# Side-chain swaps in a nanobody against a Rhodococcus thioesterase

The starting design is a nanobody that lies across strands and loops of its target, a thioesterase from Rhodococcus. Every structure and outcome here is predicted, and none rests on a measurement.

Target: MFERWRAVYDPKPWREVRPPRPVTIDVSAAMAHHGGRAANDLPLRVRAEGLDLDVQVPGLLHAWARTSRGEWLASCTFTIPTGNKLGSLEVTHWCPAAAVTAADQA

Starting design: QLQLVESGGGLVQAGGSLRLSCTASGSTYNMGWFRQGPGKEREFVASIYVSGGLTYYVDSVKGRFTISRDNAKNTLYLQMNSLKSEDTAVYYCAAYTGPSLFAEPHWGKGTRVTVSS

Predicted complex (target, then binder):
């Protein structure tokens, strides 16, 4: 994964997580988005069939990478449901560390 | 020091079932099952949160495997149904003792599952 990322000194600015770790993803925190319109201003079809960003979902953590601002990103695989739960989208995404927890969310 | 003891592995024919158990010597946080097949890296199978309500499965076992836990007995279970030859592996219990994402899990020694065709 990090073959082209030359790092001479420890601690390295990246870390693979092997085997991948189960985590919880706050989808709205994980996905870059503009605040959008308020939900009650949208057609019911858009709310039902669009991706539901206001959820926390289980996922798998694969790796960490540090930005030049000193923040950590987490590479995670997770599935985003639609508002009506009849559809879904599986993604592998580099999330802000704040979007990722090990804690129970229930 | 936390200790994890797996049991329930064995030889089973394809289409059969096994139930794995893992008993923890103390309090645990999230727990899970991992497996390592011949010549392969250890891979995630299933996890369960400390509350017991939220579970997560790798796609290859969904609908066939069920993870559960009994917090009164500090025991984690994996019910494996409709076993296939590709499920042959050493199965490891893993446990976390807190919410830190940088902590390594505690591992059991594993229990061998062999699925014959």
């Amino acid at each position: 994964m990090f073959e082209r990322w030359r790092a001479v000194y420890d601690p390295k600015p990246w870390r693979e997580v092997r085997p991948p770790r189960p985590v919880t993803i706050d989808v709205s925190a994980a996905m870059a988005h503009h605040g959008g319109r308020a939900a009650n201003d949208l057609p019911l079809r858009v709310r039902a069939e669009g991706l539901d960003l206001d959820v926390q979902v289980p996922g798998l953590l694969h790796a960490w990478a540090r930005t030049s601002r000193g923040e950590w990103l987490a590479s995670c695989t997770f599935t985003i449901p639609t508002g009506n739960k009849l559809g879904s989208l599986e993604v592998t995404h580099w999330c802000p560390a704040a979007a990722v927890t090990a804690a129970d969310q229930a | 020091q936390l200790q994890l003891v797996e049991s329930g592995g064995g030889l089973v024919q394809a289409g059969g079932s096994l139930r794995l158990s893992c008993t923890a010597s103390g309090s645990t946080y999230n727990m899970g099952w991992f497996r390592q097949g011949p010549g392969k890296e250890r891979e995630f199978v299933a996890s369960i949160y400390v509350s017991g309500g939220l579970t997560y499965y790798v796609d290859s076992v969904k609908g066939r495997f069920t993870i559960s836990r009994d917090n009164a007995k500090n025991t984690l279970y994996l019910q494996m149904n409709s076993l296939k030859s590709e499920d042959t592996a050493v199965y490891y219990c893993a446990a976390y003792t807190g919410p830190s994402l940088f902590a390594e899990p505690h591992w059991g020694k594993g229990t061998r599952v062999t699925v014959s065709s």

Numbering is sequential along each chain and follows no antibody scheme. Binder Phe34 and Trp107 rest on target Pro19, binder Phe44 and Ser47 meet target Pro22, and binder Tyr56 covers target Pro58, Gly59 and Leu60. Binder Tyr49 hydrogen-bonds to target Val23 and Thr24. From the binder's third variable loop, Tyr96 lies against target Arg21, while Leu101 and Phe102 meet target Trp64.

Each mutant is made from, and compared with, the working design, meaning the best so far.

1. Problem: What do V50Y and L101H do together? Solution: The mutant is predicted to bind more weakly. Binder Val50 contacted target Asp104, and binder Leu101 nestled among target Arg21, Trp64 and Val100 to Ala102. Polar histidine may suit that largely nonpolar surface poorly, but the mutant cannot be placed reliably, and either swap could be responsible.

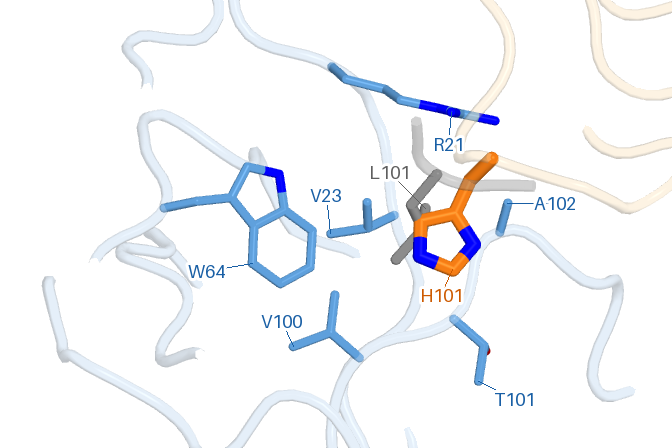
L101H, overlaid on the earlier pose near target Arg21, Trp64 and Val100, with the old side chain gray, the new orange and target residues blue. The close-ups each come from a single predicted structure, whose polar contacts are dashed; the text goes by what most predictions agree on, which may be fewer bonds.

2. Problem: How does G52S with P99T fare? Solution: Predicted binding is tighter, and this becomes the working design. Binder position 52 has no steady contact before or after, and position 99 only grazes the target. Elsewhere, binder Tyr29 gains contact with target Gln105, while binder Asn30 and Tyr49 lose hydrogen bonds. These contacts do not explain the gain.

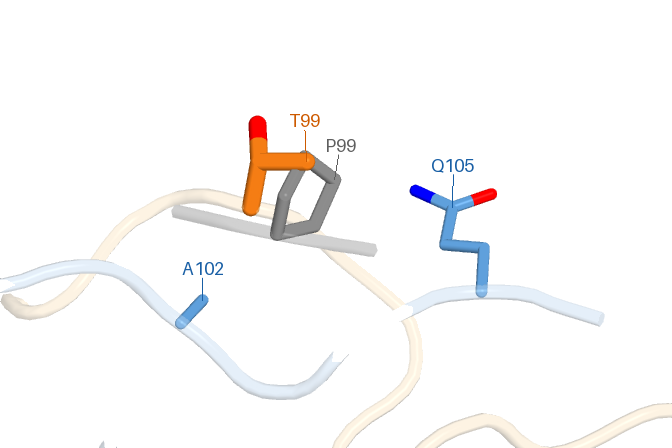
P99T beside target Ala102 and Gln105.

3. Problem: What follows from N30I alone? Solution: The mutant is predicted to bind more tightly, so the swap is kept. Binder Asn30 leaned on target Ala103, whereas Ile30 meets target Pro22. A hydrocarbon side chain plausibly suits that nonpolar ring. Binder Ser52 also gains a hydrogen bond to target Asp104.

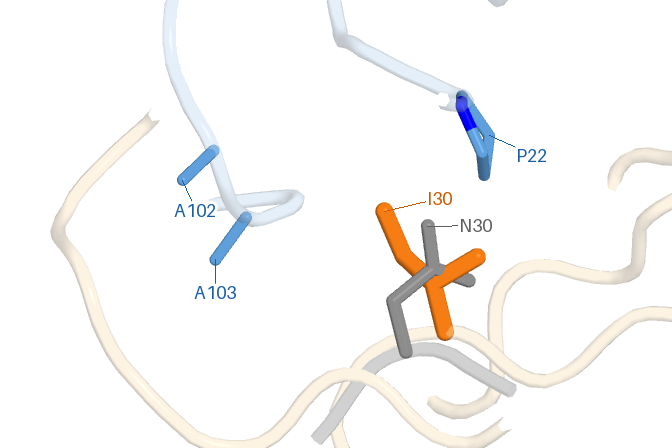
N30I with target Pro22, Ala102 and Ala103.

4. Problem: What happens with S47D and Y56N? Solution: Far weaker binding is predicted, and no dependable pose emerges. Binder Ser47 sat against target Pro22, where aspartate would probably bury a charge. Asparagine, meanwhile, lacks the broad ring that binder Tyr56 laid over target Pro58 to Leu60. The two effects cannot be separated.

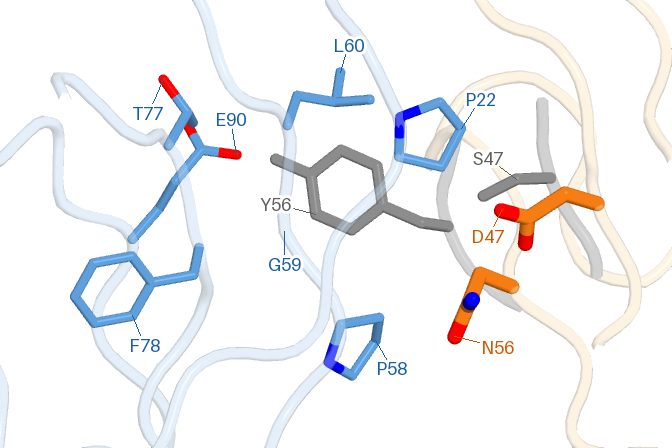
Y56N and S47D with target Pro22, Pro58, Gly59 and Leu60.

5. Problem: Where do Y96W and L101S lead? Solution: This pair is predicted to bind more weakly. Binder Trp96 keeps the tyrosine's contacts with target Arg21 and Pro22. Binder Ser101 still touches target Trp64 and hydrogen-bonds to the Val100 backbone, but gives up leucine's packing along Val100 to Ala102. That loss seems the likelier cause.

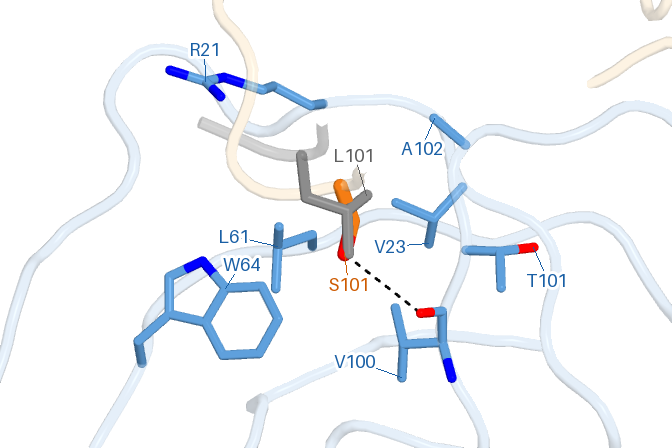
L101S among target Trp64, Val100, Thr101 and Ala102.

6. Problem: What if L101S comes with F102S? Solution: The mutant is predicted to bind far more weakly. Binder Leu101 and Phe102 both covered target Trp64, with the phenylalanine also reaching target Arg15. Two small polar side chains probably cannot fill that space, though the new pose is too uncertain to show it.

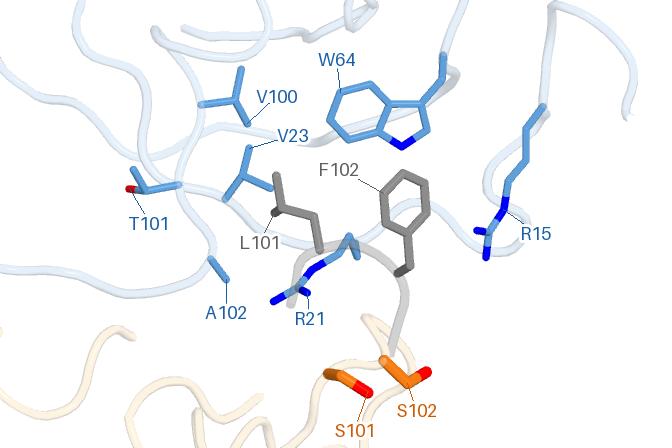
L101S and F102S, overlaid on the earlier pose near target Arg15 and Trp64.

7. Problem: How do I30L and Y96W perform together? Solution: Tighter binding is predicted, and both join the working design. Binder Leu30 still meets target Pro22, and binder Trp96 still meets target Arg21 and Pro22. Binder Phe44 regains that proline, and binder Tyr49 shifts a backbone hydrogen bond from target Val23 to Thr24. The new shapes may fit better around the proline, but neither earns the credit alone.

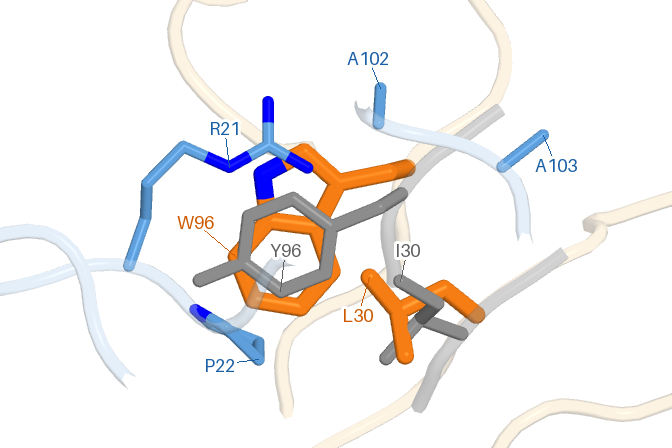
I30L and Y96W around target Arg21 and Pro22.

8. Problem: What comes of T99P with F102L? Solution: Predicted binding is far weaker. Binder position 99 skims target Ala102 either way. Binder Phe102 pressed against target Arg15 and Trp64, with its backbone hydrogen-bonded to the arginine, whereas leucine merely brushes target Arg15 and Arg21. Losing the flat ring probably matters, although the restored proline may contribute.

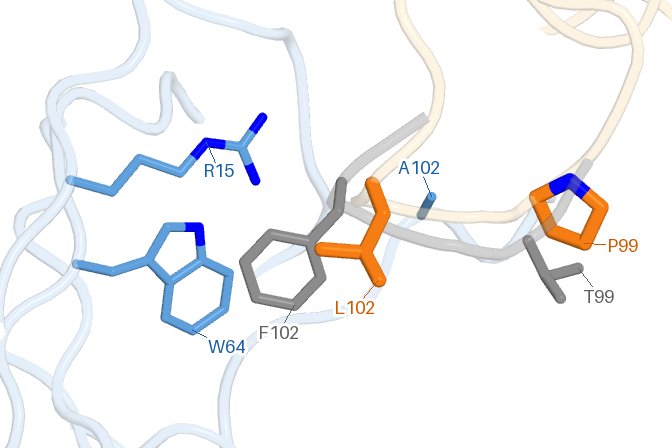
F102L and T99P with target Arg15, Trp64 and Ala102.

9. Problem: What does Y49M do? Solution: This mutant is predicted to bind far more weakly. Binder Met49 still lies against target Ala103 and Asp104, but lacks tyrosine's hydrogen bonds to target Thr24 and the Ala102 backbone. Binder Ser100 also loses its backbone bond to target Arg21. Nonpolar bulk alone appears insufficient here.

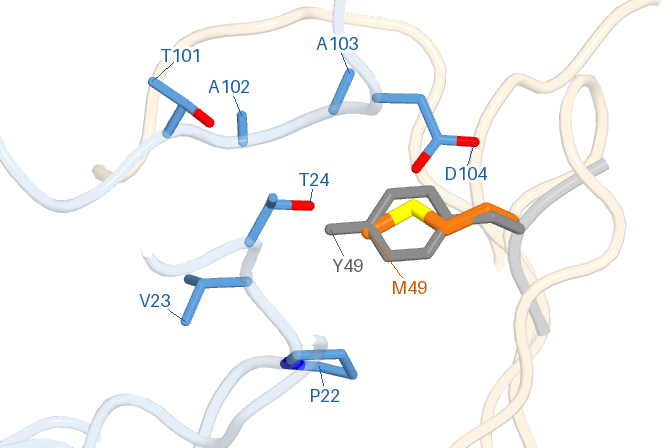
Y49M near target Thr24, Ala102, Ala103 and Asp104.

10. Problem: How does T55V compare? Solution: Binding is predicted to weaken. The swap replaces a hydroxyl with a methyl group, and either side chain makes only glancing contact with target Pro58. The contacts leave this result unexplained.

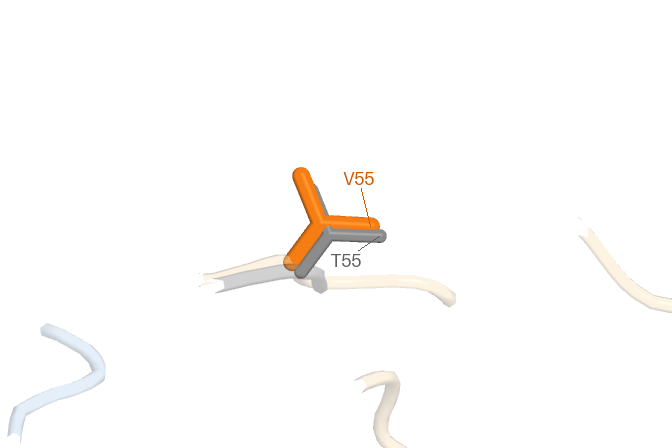
T55V, with no target residue close enough to be drawn.

11. Problem: What results from L101N and F102Y? Solution: The mutant is predicted to bind more weakly. Binder Tyr102 preserves phenylalanine's contacts. Binder Asn101 adds hydrogen bonds to target Arg21 and the backbone of Val100 and Thr101, but loses packing against Thr101 and Ala102. The new bonds may not repay the cost of pulling an amide out of water.

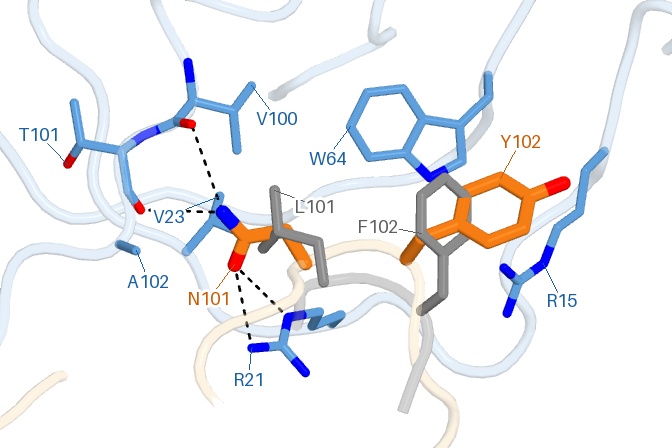
L101N and F102Y with target Arg15, Arg21, Trp64 and Val100.

12. Problem: What about F102W? Solution: Predicted binding is about the same, and the working design keeps Phe102. Tryptophan retains the contacts with target Arg15 and Trp64 and extends to target Trp72. A larger aromatic ring apparently fits, without clear benefit from its reach.

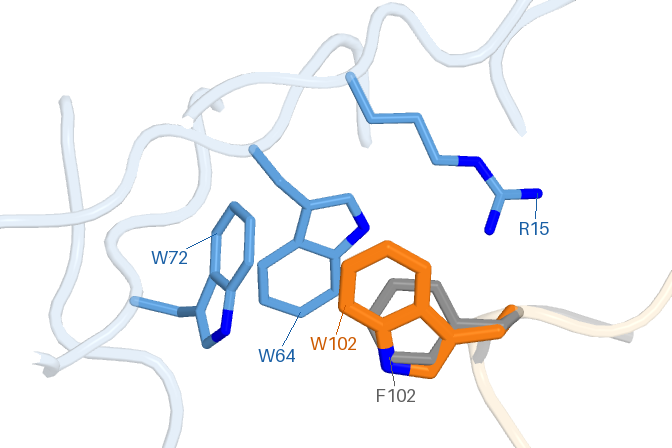
F102W beside target Arg15, Trp64 and Trp72.

13. Problem: How do S47E and S52D affect the design? Solution: It is predicted to bind far more weakly, with no trustworthy pose. Binder Ser47 touched target Pro22, and binder Ser52 hydrogen-bonded to target Asp104. Glutamate may crowd the proline with a charged group, while aspartate may repel the target's own aspartate.

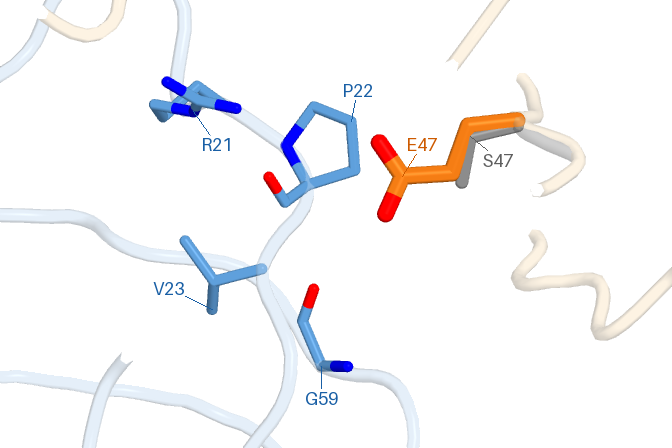
S47E, overlaid on the earlier pose near target Pro22 and Gly59.

14. Problem: What is the effect of Y29S? Solution: Predicted binding hardly changes, and the swap is not kept. Binder Tyr29 rested on target Ala102 and Ala103, while serine makes no lasting contact. The ring's contacts therefore seem to contribute little.

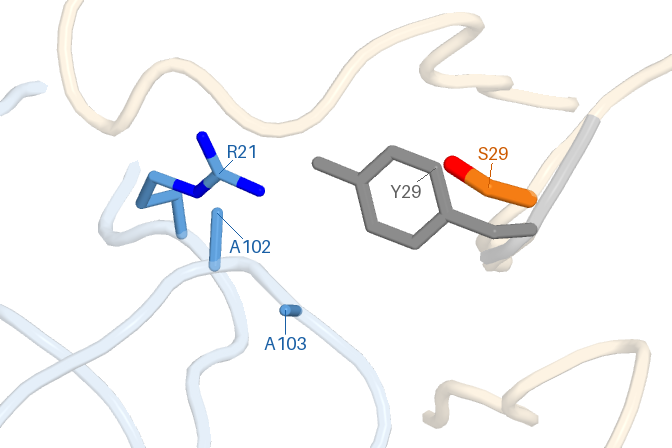
Y29S with target Arg21, Ala102 and Ala103.

15. Problem: How does S51R with W96Y turn out? Solution: The mutant is predicted to bind about as tightly, so the working design stands. Unlike serine, binder Arg51 reaches target Ala106 and hydrogen-bonds to its backbone. Binder Tyr96 meets target Arg21 and Pro22 as tryptophan did. Both swaps may be neutral, or their effects may cancel.

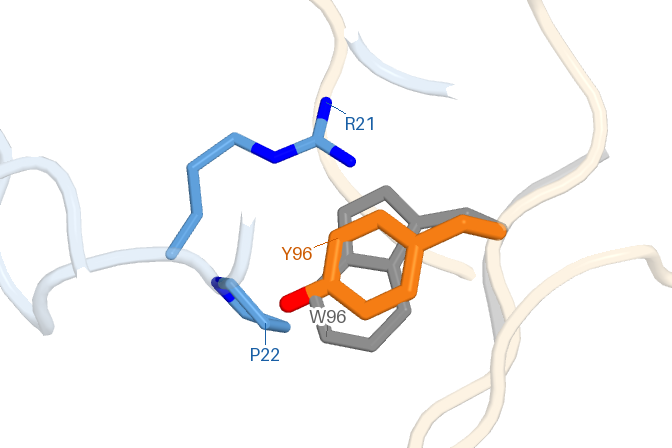
W96Y beside target Arg21 and Pro22.

16. Problem: Where does F102I lead? Solution: Far weaker binding is predicted. Binder Ile102 still touches target Arg15, but loses the backbone hydrogen bond to it and the contact with target Trp64. Since isoleucine is also hydrophobic, this single swap suggests that the site needs the reach and flat face of an aromatic ring.

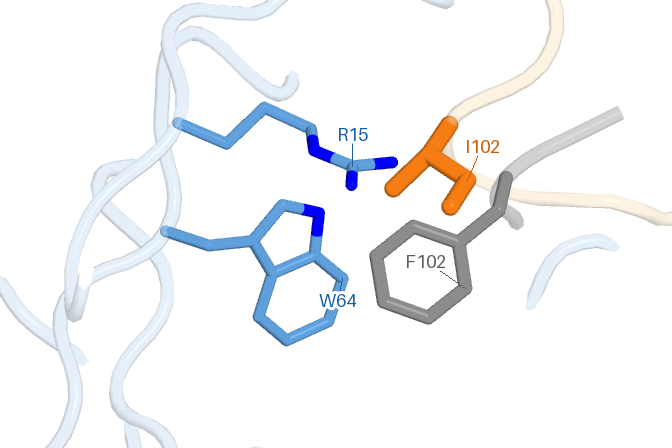
F102I with target Arg15 and Trp64.

17. Problem: What happens with Y49P? Solution: The mutant is predicted to bind far more weakly. Binder Pro49 touches only target Asp104, forfeiting tyrosine's hydrogen bonds, and binder Ser52 loses its bond to that aspartate. Proline is short, has no hydroxyl, and may also distort the binder's backbone.

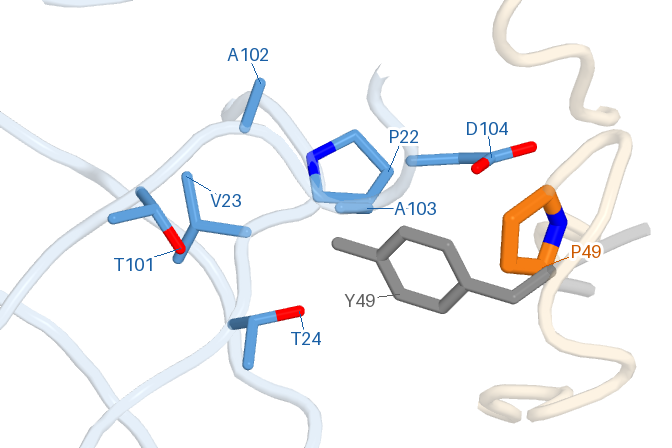
Y49P near target Thr24, Ala102 and Asp104.

The best design overall is mutant 7. It carries N30L, G52S, Y96W and P99T, and is predicted to bind far more tightly than the start, in a confidently modelled pose.

Final design: QLQLVESGGGLVQAGGSLRLSCTASGSTYLMGWFRQGPGKEREFVASIYVSSGLTYYVDSVKGRFTISRDNAKNTLYLQMNSLKSEDTAVYYCAAWTGTSLFAEPHWGKGTRVTVSS

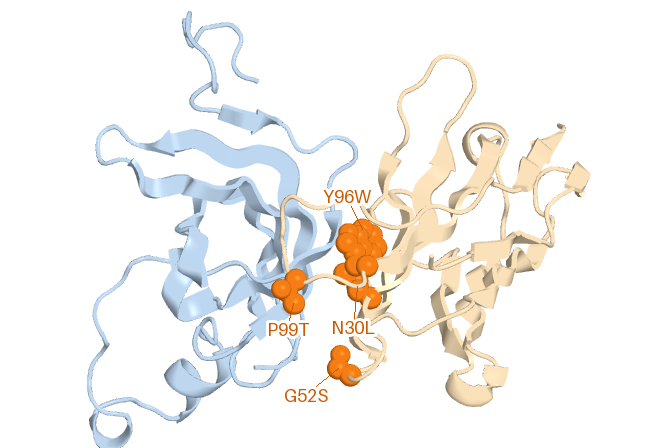
The whole final complex, with the target pale blue, the binder pale orange and side chains that differ from the start as orange spheres.

Against this target, the predictions favor an interface carried by binder positions 49, 101 and 102. Position 49 favors tyrosine, which combines packing with hydrogen bonds to target Thr24 and Ala102. Position 102 favors an aromatic ring, phenylalanine or tryptophan, against target Arg15 and Trp64. Position 101 appears to prefer nonpolar leucine, though its replacements all come paired with other swaps.

Around target Pro22, the favored binder has leucine at 30, an aromatic residue at 96 and a small serine at 47. It also keeps Ser52, Thr55 and Tyr56. The predictions argue against aliphatic replacements at binder positions 49 and 102 and, less certainly, against polar residues at 101 and acidic ones at 47 or 52. An added contact or hydrogen bond does not by itself mean tighter predicted binding.